# Fitting a nanobody to a thiol:disulfide interchange protein-like protein from Afipia

A surface that mixes exposed hydrophobic groups with charged ones sets a binder two tasks: to cover the former, and to supply partners for any of the latter that it shields from water. The site on this target, a thiol:disulfide interchange protein-like protein from Afipia, was such a surface. Lysines and a glutamate projected from a helix, beside loops bearing tryptophan, methionine, proline and aspartate.

Target sequence: MLRLGFARAAVIARGVKIGPISSIEGYGAALRTSSTISRFALVEIGADWCEFCQIITERILPNPEVAELLAQMALIRIDVTSMSESNKKLLTSLAVDGPPTVFVSDTHTGREYPKTRSVGSFDAESLITRLQHFAR

Starting nanobody sequence: EVQLVESGGGLVQAGGSLRLSCAASGFTVSDYIMYWYRQAPGKEREWVAAIFVLGFTIYADSVKGRFTISRDNSKNTVYLQMNSLKPEDTAVYYCNVYILRADGSIDEYWGQGTQVTVSS

A model of the two together, with the target as the first chain:
């Protein structure tokens, strides 16, 4: 039986954006999906009511240098717009202090890489500095 | 050893105000996301407000603009300031926290609740 369609789609979608995620189970699935494409994922915790989250989405992530680095990674978006029980458990498991939060995760182990977390506002230059260690 | 004790409920006229307190022990309130919930008679418990570690606050649509969650870290206490109260705000109010333990488990803590009754 032929199962080649999955692998081809994953390869074409380098830098795959996954989400929005709002549960521990969803995050685990996102990591597994991401692991087929890249060892590294940029994890972004955001909310629709979060003003700087809009700047991240509209200005920072589309920055050409940032986008080039992210093309070599998965992007996992965790959405905390609404408070559900599953959402609260996910926030707790990731020790989220509040949106916006970004960090780099190992897609095979789920561990956060040291010194990759930022909380609150940041600019494209600081993100580039952080991400360039995870790109080829 | 984690405890949450709510206080400040009571009977108030519509349009009035109350301030609820949630005194915490066994953990530091500024290290966790803190929540207020409420439960009206015959209804399911519903989320009301949250304050993040960084101080961002969010509210259910039904209370936005009328309620304010805050904390005083020196007293290890979380507050809910309730203004412009309506009869539909009548409920038992609870504070709540989720705590990640060293073994990776997540514990869920609730206070006993404080009754708020808003008369028309």
């Amino acid at each position: 039986m032929l199962r080649l369609g999955f692998a081809r789609a994953a390869v074409i979608a380098r830098g795959v954006k996954i989400g929005p995620i709002s549960s521990i189970e969803g995050y685990g699935a996102a990591l597994r999906t991401s692991s087929t494409i890249s060892r590294f994922a940029l994890v972004e915790i955001g909310a629709d009511w979060c003003e700087f989250c809009q700047i991240i989405t509209e200005r920072i992530l589309p920055n050409p240098e940032v986008a080039e680095l992210l093309a070599q990674m998965a992007l996992i978006r965790i959405d905390v717009t609404s408070m559900s029980e599953s959402n609260k458990k996910l926030l707790t498991s990731l020790a989220v202090d509040g949106p916006p939060t970004v960090f780099v995760s190992d897609t095979h182990t789920g561990r956060e890489y040291p010194k990759t977390r930022s909380v609150g506002s940041f600019d494209a230059e600081s993100l580039i500095t952080r991400l360039q260690h995870f790109a080829r | 050893e984690v405890q949450l004790v709510e206080s400040g409920g009571g009977l108030v006229q519509a349009g009035g105000s109350l301030r609820l307190s949630c005194a915490a022990s066994g953990f530091t309130v500024s290290d966790y996301i803190m929540y207020w919930y409420r439960q009206a008679p015959g209804k399911e418990r519903e989320w009301v407000a949250a304050i993040f570690v960084l101080g961002f606050t969010i509210y259910a649509d039904s209370v936005k603009g009328r309620f304010t969650i805050s904390r005083d870290n020196s007293k290890n206490t979380v507050y809910l300031q309730m203004n412009s109260l309506k009869p539909e705000d009548t409920a038992v109010y609870y504070c709540n926290v989720y705590i990640l333990r060293a073994d990776g488990s997540i514990d869920e803590y609730w206070g006993q609740g404080t009754q708020v009754t808003v008369s028309s």

All structures and outcomes here came from computation, and no affinity was measured. Numbering runs sequentially along each chain, not by an antibody scheme, and residues belong to the nanobody unless marked as the target's.

At the start, the nanobody's second complementarity-determining region (CDR2) lay against the target loops around Trp49 and Asp97. CDR1, CDR3 and the framework covered the target from Met83 to Ser93. Each design was made from the best one so far, the baseline, and compared with it.

## Design 1: Leu54 to Lys and Ile106 to Gln

Leu54 in CDR2 touched target Asp97 and Val119 and shared a backbone hydrogen bond with the aspartate. Ile106 in CDR3 rested on target Thr92 and Ser93. The design scored far below the baseline and was dropped. No binding geometry could be predicted reliably, perhaps because polar groups had replaced hydrocarbon in two separate contacts.

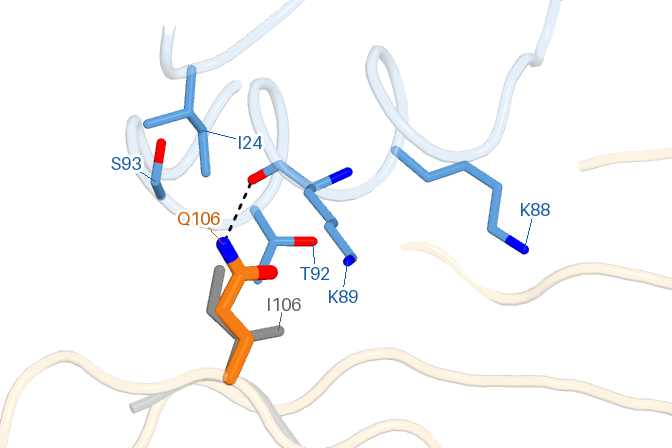
Ile106 to Gln near target Lys88, Lys89, Thr92 and Ser93, with the old side chain gray, the new one orange and target residues blue. Each close-up shows one of several predicted models, with close polar atoms joined by dashes; the description keeps to bonds found in a majority of the models.

## Design 2: Phe52 to Met and Ile106 to Leu

Phe52 in CDR2 sat among target Trp49, Met83, Leu91 and Asp97 through Pro99, while Ile106 met target Thr92 and Ser93. Computed binding went down sharply, leaving no dependable model, and both substitutions were discarded. Since both preserved hydrophobicity, shape probably mattered at one or both positions.

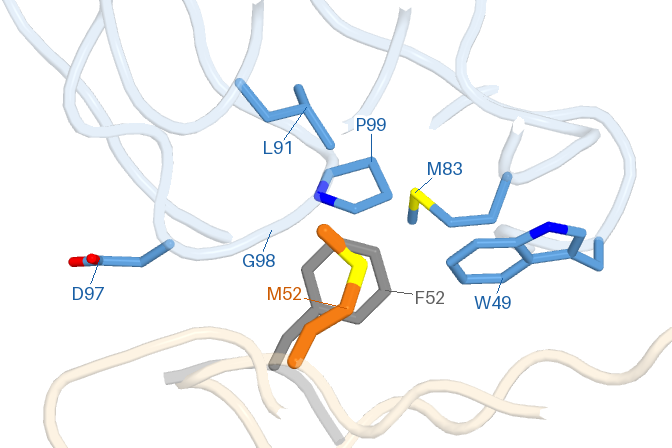
Phe52 to Met among target Trp49, Met83, Leu91 and Asp97 through Pro99.

## Design 3: Tyr35 to Arg

Tyr35 in CDR1 lay against target Met83 and Lys88. With arginine there, the nanobody was predicted to bind far worse, so tyrosine stayed. The new contacts were uncertain, but a positive charge beside target Lys88 would plausibly be repelled.

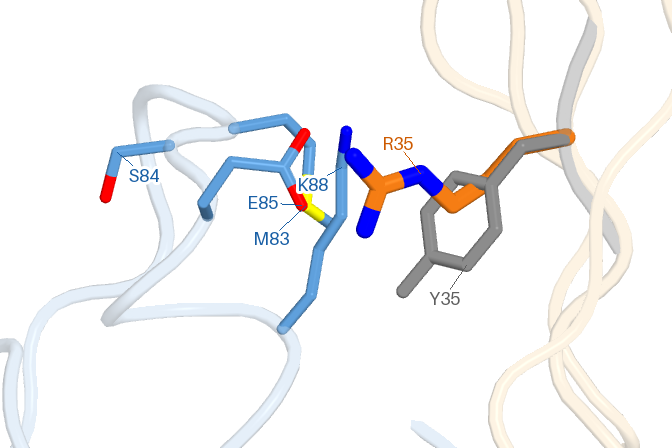
Tyr35 to Arg, overlaid on the baseline pose, near target Met83, Glu85 and Lys88.

## Design 4: Ile99 to Leu and Leu100 to Lys

Both CDR3 residues grazed target Thr92, and Leu100 also brushed target Ser93. The pair scored above the baseline and was carried forward.

Leu99 remained peripheral, whereas Lys100 hydrogen-bonded to the backbone of target Ser93. Elsewhere, Asn96 gained a hydrogen bond to target Lys88, and Tyr35 and Phe52 lost contact with target Met83. The new bonds may explain the gain, although neither substitution was tested alone.

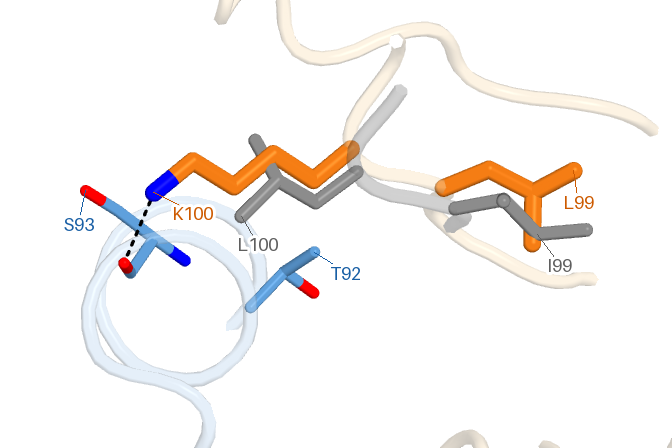
Ile99 to Leu and Leu100 to Lys beside target Thr92 and Ser93.

## Design 5: Asn96 to Ser

Asn96 in CDR3 now held a hydrogen bond to target Lys88. Serine sent computed binding steeply down and was rejected. The complex could not be modelled with confidence, but the shorter side chain may have failed to reach the lysine.

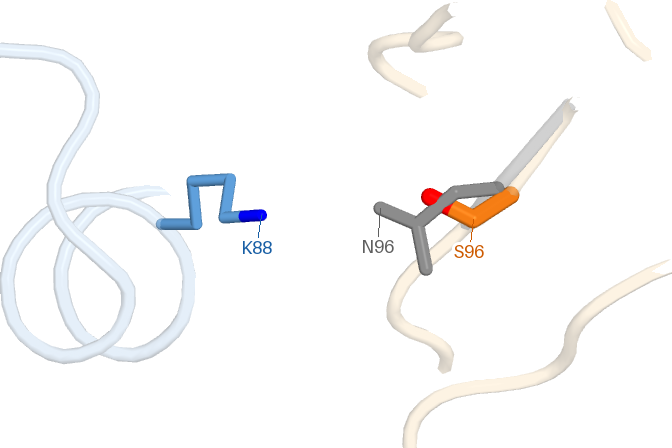
Asn96 to Ser beside target Lys88.

## Design 6: Val53 to Thr

Val53 in CDR2 touched target Asp97, and their backbones shared a hydrogen bond. The threonine design was predicted to bind far better and became the baseline.

Thr53 hydrogen-bonded to target Asp97. Threonine has nearly the shape of valine, with a hydroxyl in place of one methyl group, so it probably gave the aspartate a polar partner without disturbing the fit.

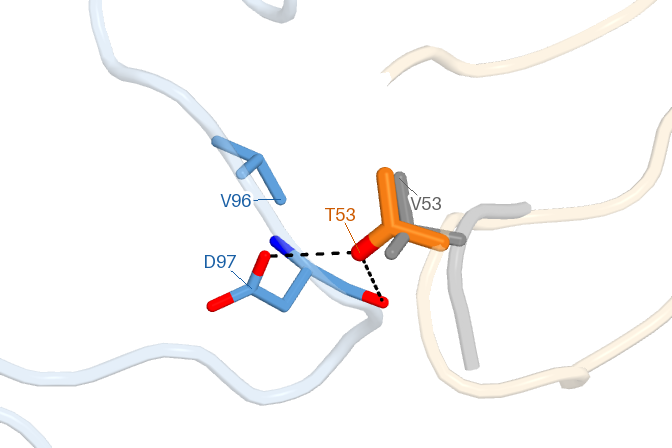
Val53 to Thr beside target Val96 and Asp97.

## Design 7: Phe56 to Trp and Tyr98 to Asp

Phe56 in CDR2 contacted target Trp49 and Pro99. Tyr98 in CDR3 stretched across target Glu85, Lys88, Lys89 and Thr92, with hydrogen bonds to the first and last. The design scored about level with the baseline, which was retained.

Trp56 added contact with target Cys50 and a hydrogen bond to the backbone of target Pro99. Asp98 formed salt bridges with both target lysines, but Glu108 lost its own to target Lys88. Gains and losses may have cancelled, particularly as salt bridges must repay the cost of removing water from their charges.

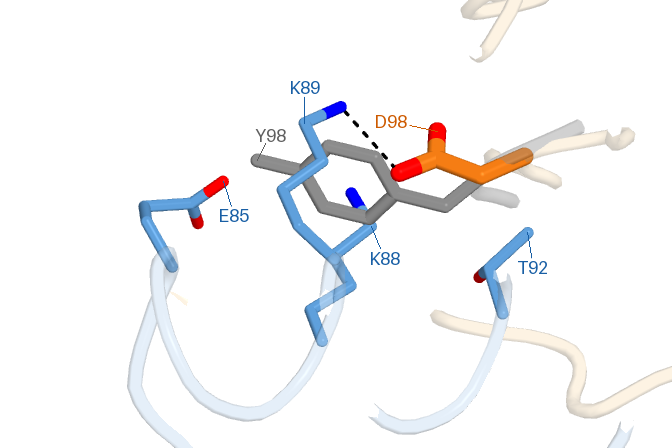
Tyr98 to Asp near target Glu85, Lys88, Lys89 and Thr92.

## Design 8: Tyr35 to Phe and Thr53 to Phe

Tyr35 leaned on target Lys88, and Thr53 was hydrogen-bonded to target Asp97. This design fell far below the baseline and was set aside without a trustworthy structure. Both positions lost a hydroxyl, and position 53 also gained considerable bulk, so either substitution could have been responsible.

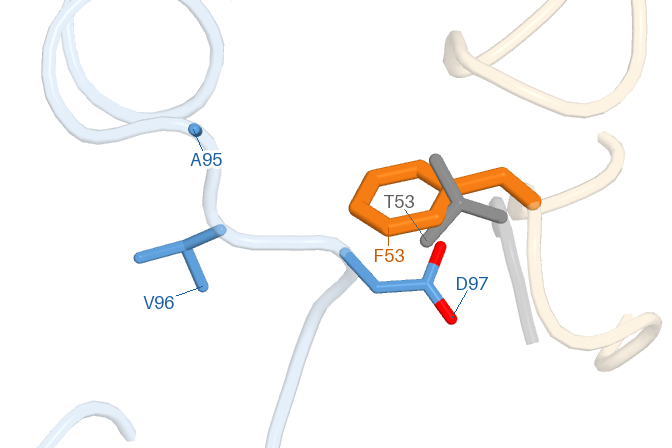
Thr53 to Phe near target Ala95, Val96 and Asp97.

## Design 9: Tyr35 to Asn and Lys100 to Glu

In the baseline model, Tyr35 contacted target Lys88, while Lys100 only skimmed target Thr92 and Ser93. Predicted binding was much worse, and neither substitution was kept. With the nanobody's placement uncertain, loss of the ring could not be distinguished from reversal of the charge as the cause.

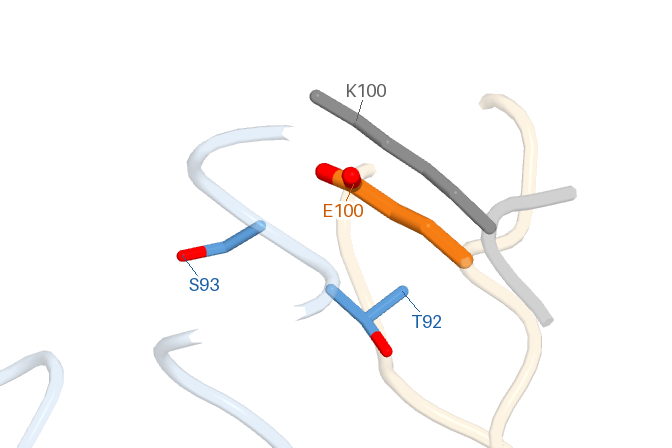
Lys100 to Glu, overlaid on the baseline pose, near target Thr92 and Ser93.

## Design 10: Ile58 to Gly and Tyr98 to Leu

Ile58 in CDR2 touched target Trp49 and Met83, and Tyr98 spanned the target helix from Glu85 to Thr92. Computed binding went up, making this design the baseline.

Gly58 scarcely reached target Trp49. Leu98 gave up the tyrosine's hydrogen bonds but still met target Lys88, Lys89 and Thr92, whose side chains offer hydrocarbon as well as polar groups. Tyr35 regained target Met83, while framework Tyr37 bonded to that residue's backbone and settled against target Lys88. The smaller side chains may together have let these tyrosines seat more closely.

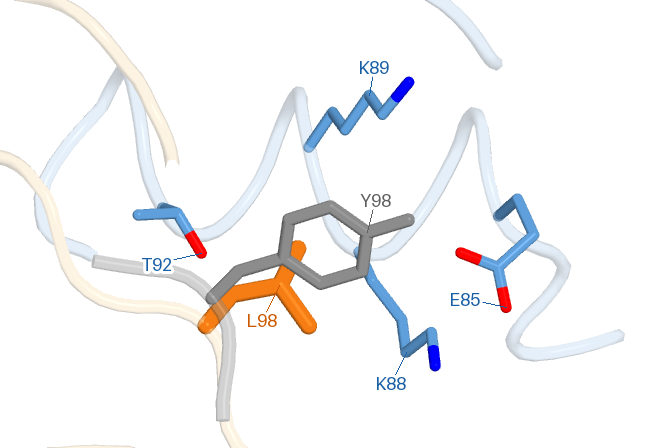
Tyr98 to Leu near target Glu85, Lys88, Lys89 and Thr92.

## Design 11: Tyr35 to Ile and Leu54 to His

Tyr35 rested on target Met83 and Lys88, and Leu54 on target Asp97 and Val119. The design scored below the baseline and was not adopted.

Ile35 kept both neighbours. His54 still touched target Val119 but traded the backbone bond with target Asp97 for a bond to the backbone of target Pro99, and Phe52 lost target Leu91. This rearrangement suggested a poorer fit for CDR2.

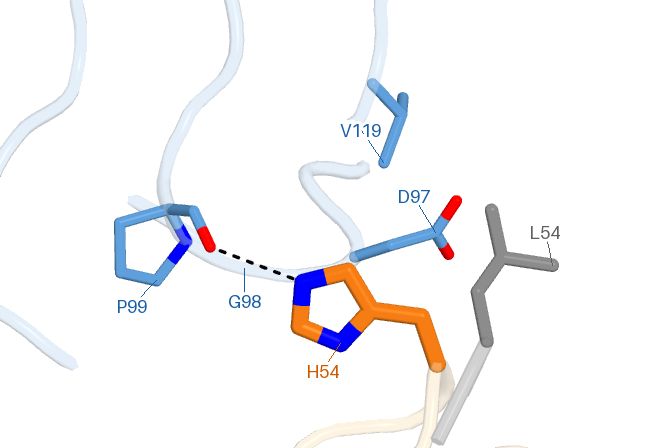
Leu54 to His near target Asp97, Gly98, Pro99 and Val119.

## Design 12: Tyr35 to Arg

Arginine replaced Tyr35, still against target Met83 and Lys88, in the updated baseline. Computed binding again dropped steeply, and tyrosine was retained. No reliable complex emerged, but the repeat suggested a local cause, such as charge repulsion or loss of the ring.

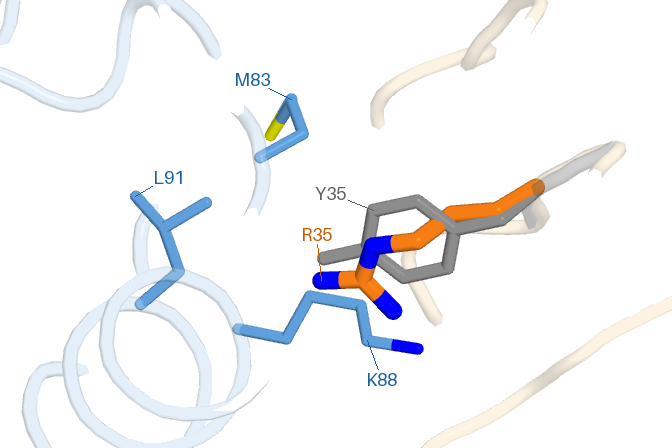
Tyr35 to Arg, overlaid on the baseline pose, near target Met83, Lys88 and Leu91.

## Design 13: Gly58 to Val and Leu98 to Asp

Gly58 lay just within reach of target Trp49, while Leu98 covered target Lys88, Lys89 and Thr92. The result scored far below the baseline and was discarded.

Val58 contacted target Trp49 and Asp98 formed a salt bridge with target Lys88, but Tyr37 lost its hydrogen bond to that lysine and Trp47 lost target Trp49. As in design 7, aspartate may have displaced an existing partner of the lysine, although valine could also have contributed.

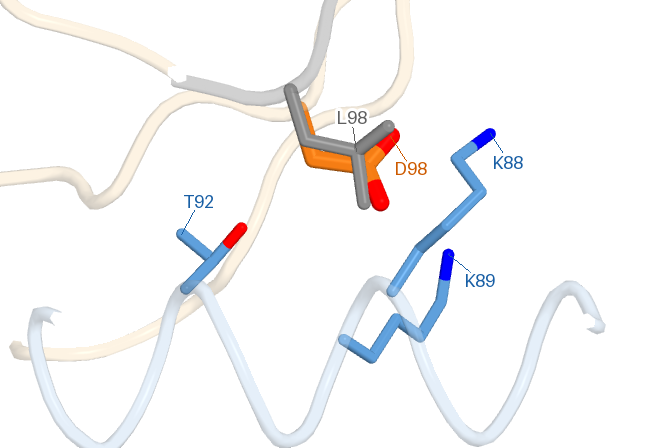
Leu98 to Asp near target Lys88, Lys89 and Thr92.

## Design 14: Tyr35 to Ser and Thr53 to Ile

Tyr35 touched target Met83 and Lys88, and Thr53 bonded to target Asp97. The pair was predicted to bind far worse, leaving the baseline unchanged.

Ser35 hydrogen-bonded to target Lys88 but missed target Met83, and Tyr37 lost its hold on the lysine. Ile53 touched target Asp97 without a hydrogen bond, which probably undid the benefit seen in design 6.

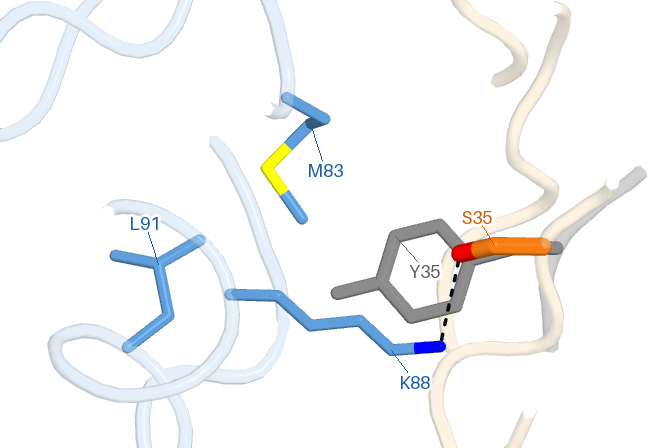
Tyr35 to Ser near target Met83, Lys88 and Leu91.

## Design 15: Tyr35 to Trp and Glu108 to Phe

Tyr35 adjoined target Met83 and Lys88. Glu108 in CDR3 formed a salt bridge with that lysine but also sat near the like charge of target Glu85. Computed binding went far down, and the design was dropped. Its geometry was unresolved, but crowding by tryptophan or loss of the salt bridge may have outweighed any relief from repulsion.

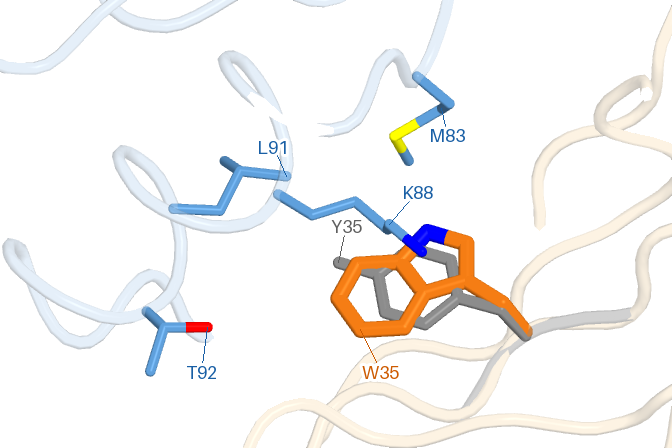
Tyr35 to Trp, overlaid on the baseline pose, near target Met83, Lys88, Leu91 and Thr92.

## Design 16: Thr53 to Tyr and Leu99 to Lys

Thr53 supplied its hydrogen bond to target Asp97, while Leu99 made only glancing contact with target Thr92. The design scored below the baseline and was not kept.

Lys99 remained marginal. Tyr53 touched target Asp97 and bonded to it through its own backbone, but Leu54 lost its backbone bond there, and Phe52 lost target Leu91 and Val96. The large ring may have displaced its CDR2 neighbours.

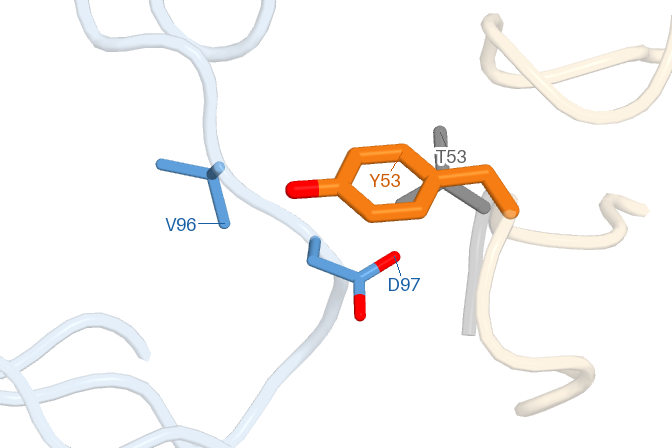
Thr53 to Tyr beside target Val96 and Asp97.

## The substitutions carried forward

Design 10 was the best overall, combining Val53 to Thr, Ile58 to Gly, Tyr98 to Leu, Ile99 to Leu and Leu100 to Lys. It scored far above the starting nanobody, and its interface was modelled with confidence.

Final nanobody sequence: EVQLVESGGGLVQAGGSLRLSCAASGFTVSDYIMYWYRQAPGKEREWVAAIFTLGFTGYADSVKGRFTISRDNSKNTVYLQMNSLKPEDTAVYYCNVLLKRADGSIDEYWGQGTQVTVSS

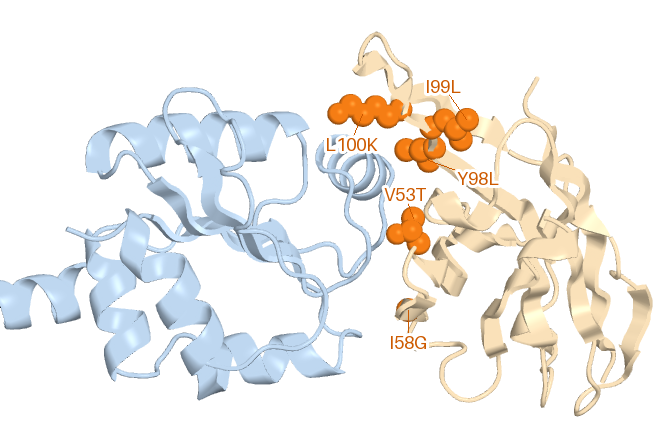
The final complex, with the target pale blue, the nanobody pale orange and side chains that differ from the start as orange spheres.

## What this target wants from a binder

Against the target loops, the predictions favored hydrophobic CDR2 side chains around one small hydrogen-bond donor. Phe52 reached from target Trp49 and Met83 to Pro99, Leu54 and Phe56 covered target Val119, and Thr53 bonded to target Asp97. Threonine was the only improvement isolated to a single substitution, and every design with a larger residue there scored lower, though each carried a second change.

Along the helix, the predictions favored surrounding target Lys88 with the ring of Tyr35 and the polar groups of Tyr37, Asn96 and Glu108. Leu98, introduced together with Gly58, joined Ile106 in covering target Lys89 and Thr92, while Lys100 could reach the backbone of target Ser93.

The predictions argued most directly against arginine at nanobody position 35 and serine at 96. Designs with other replacements of Tyr35, or with changes to Phe52, Leu54 or Ile106, also lost ground, although all involved paired substitutions. Neither design with aspartate at 98 improved on its baseline, suggesting that a new salt bridge offers little here when established contacts are lost with it.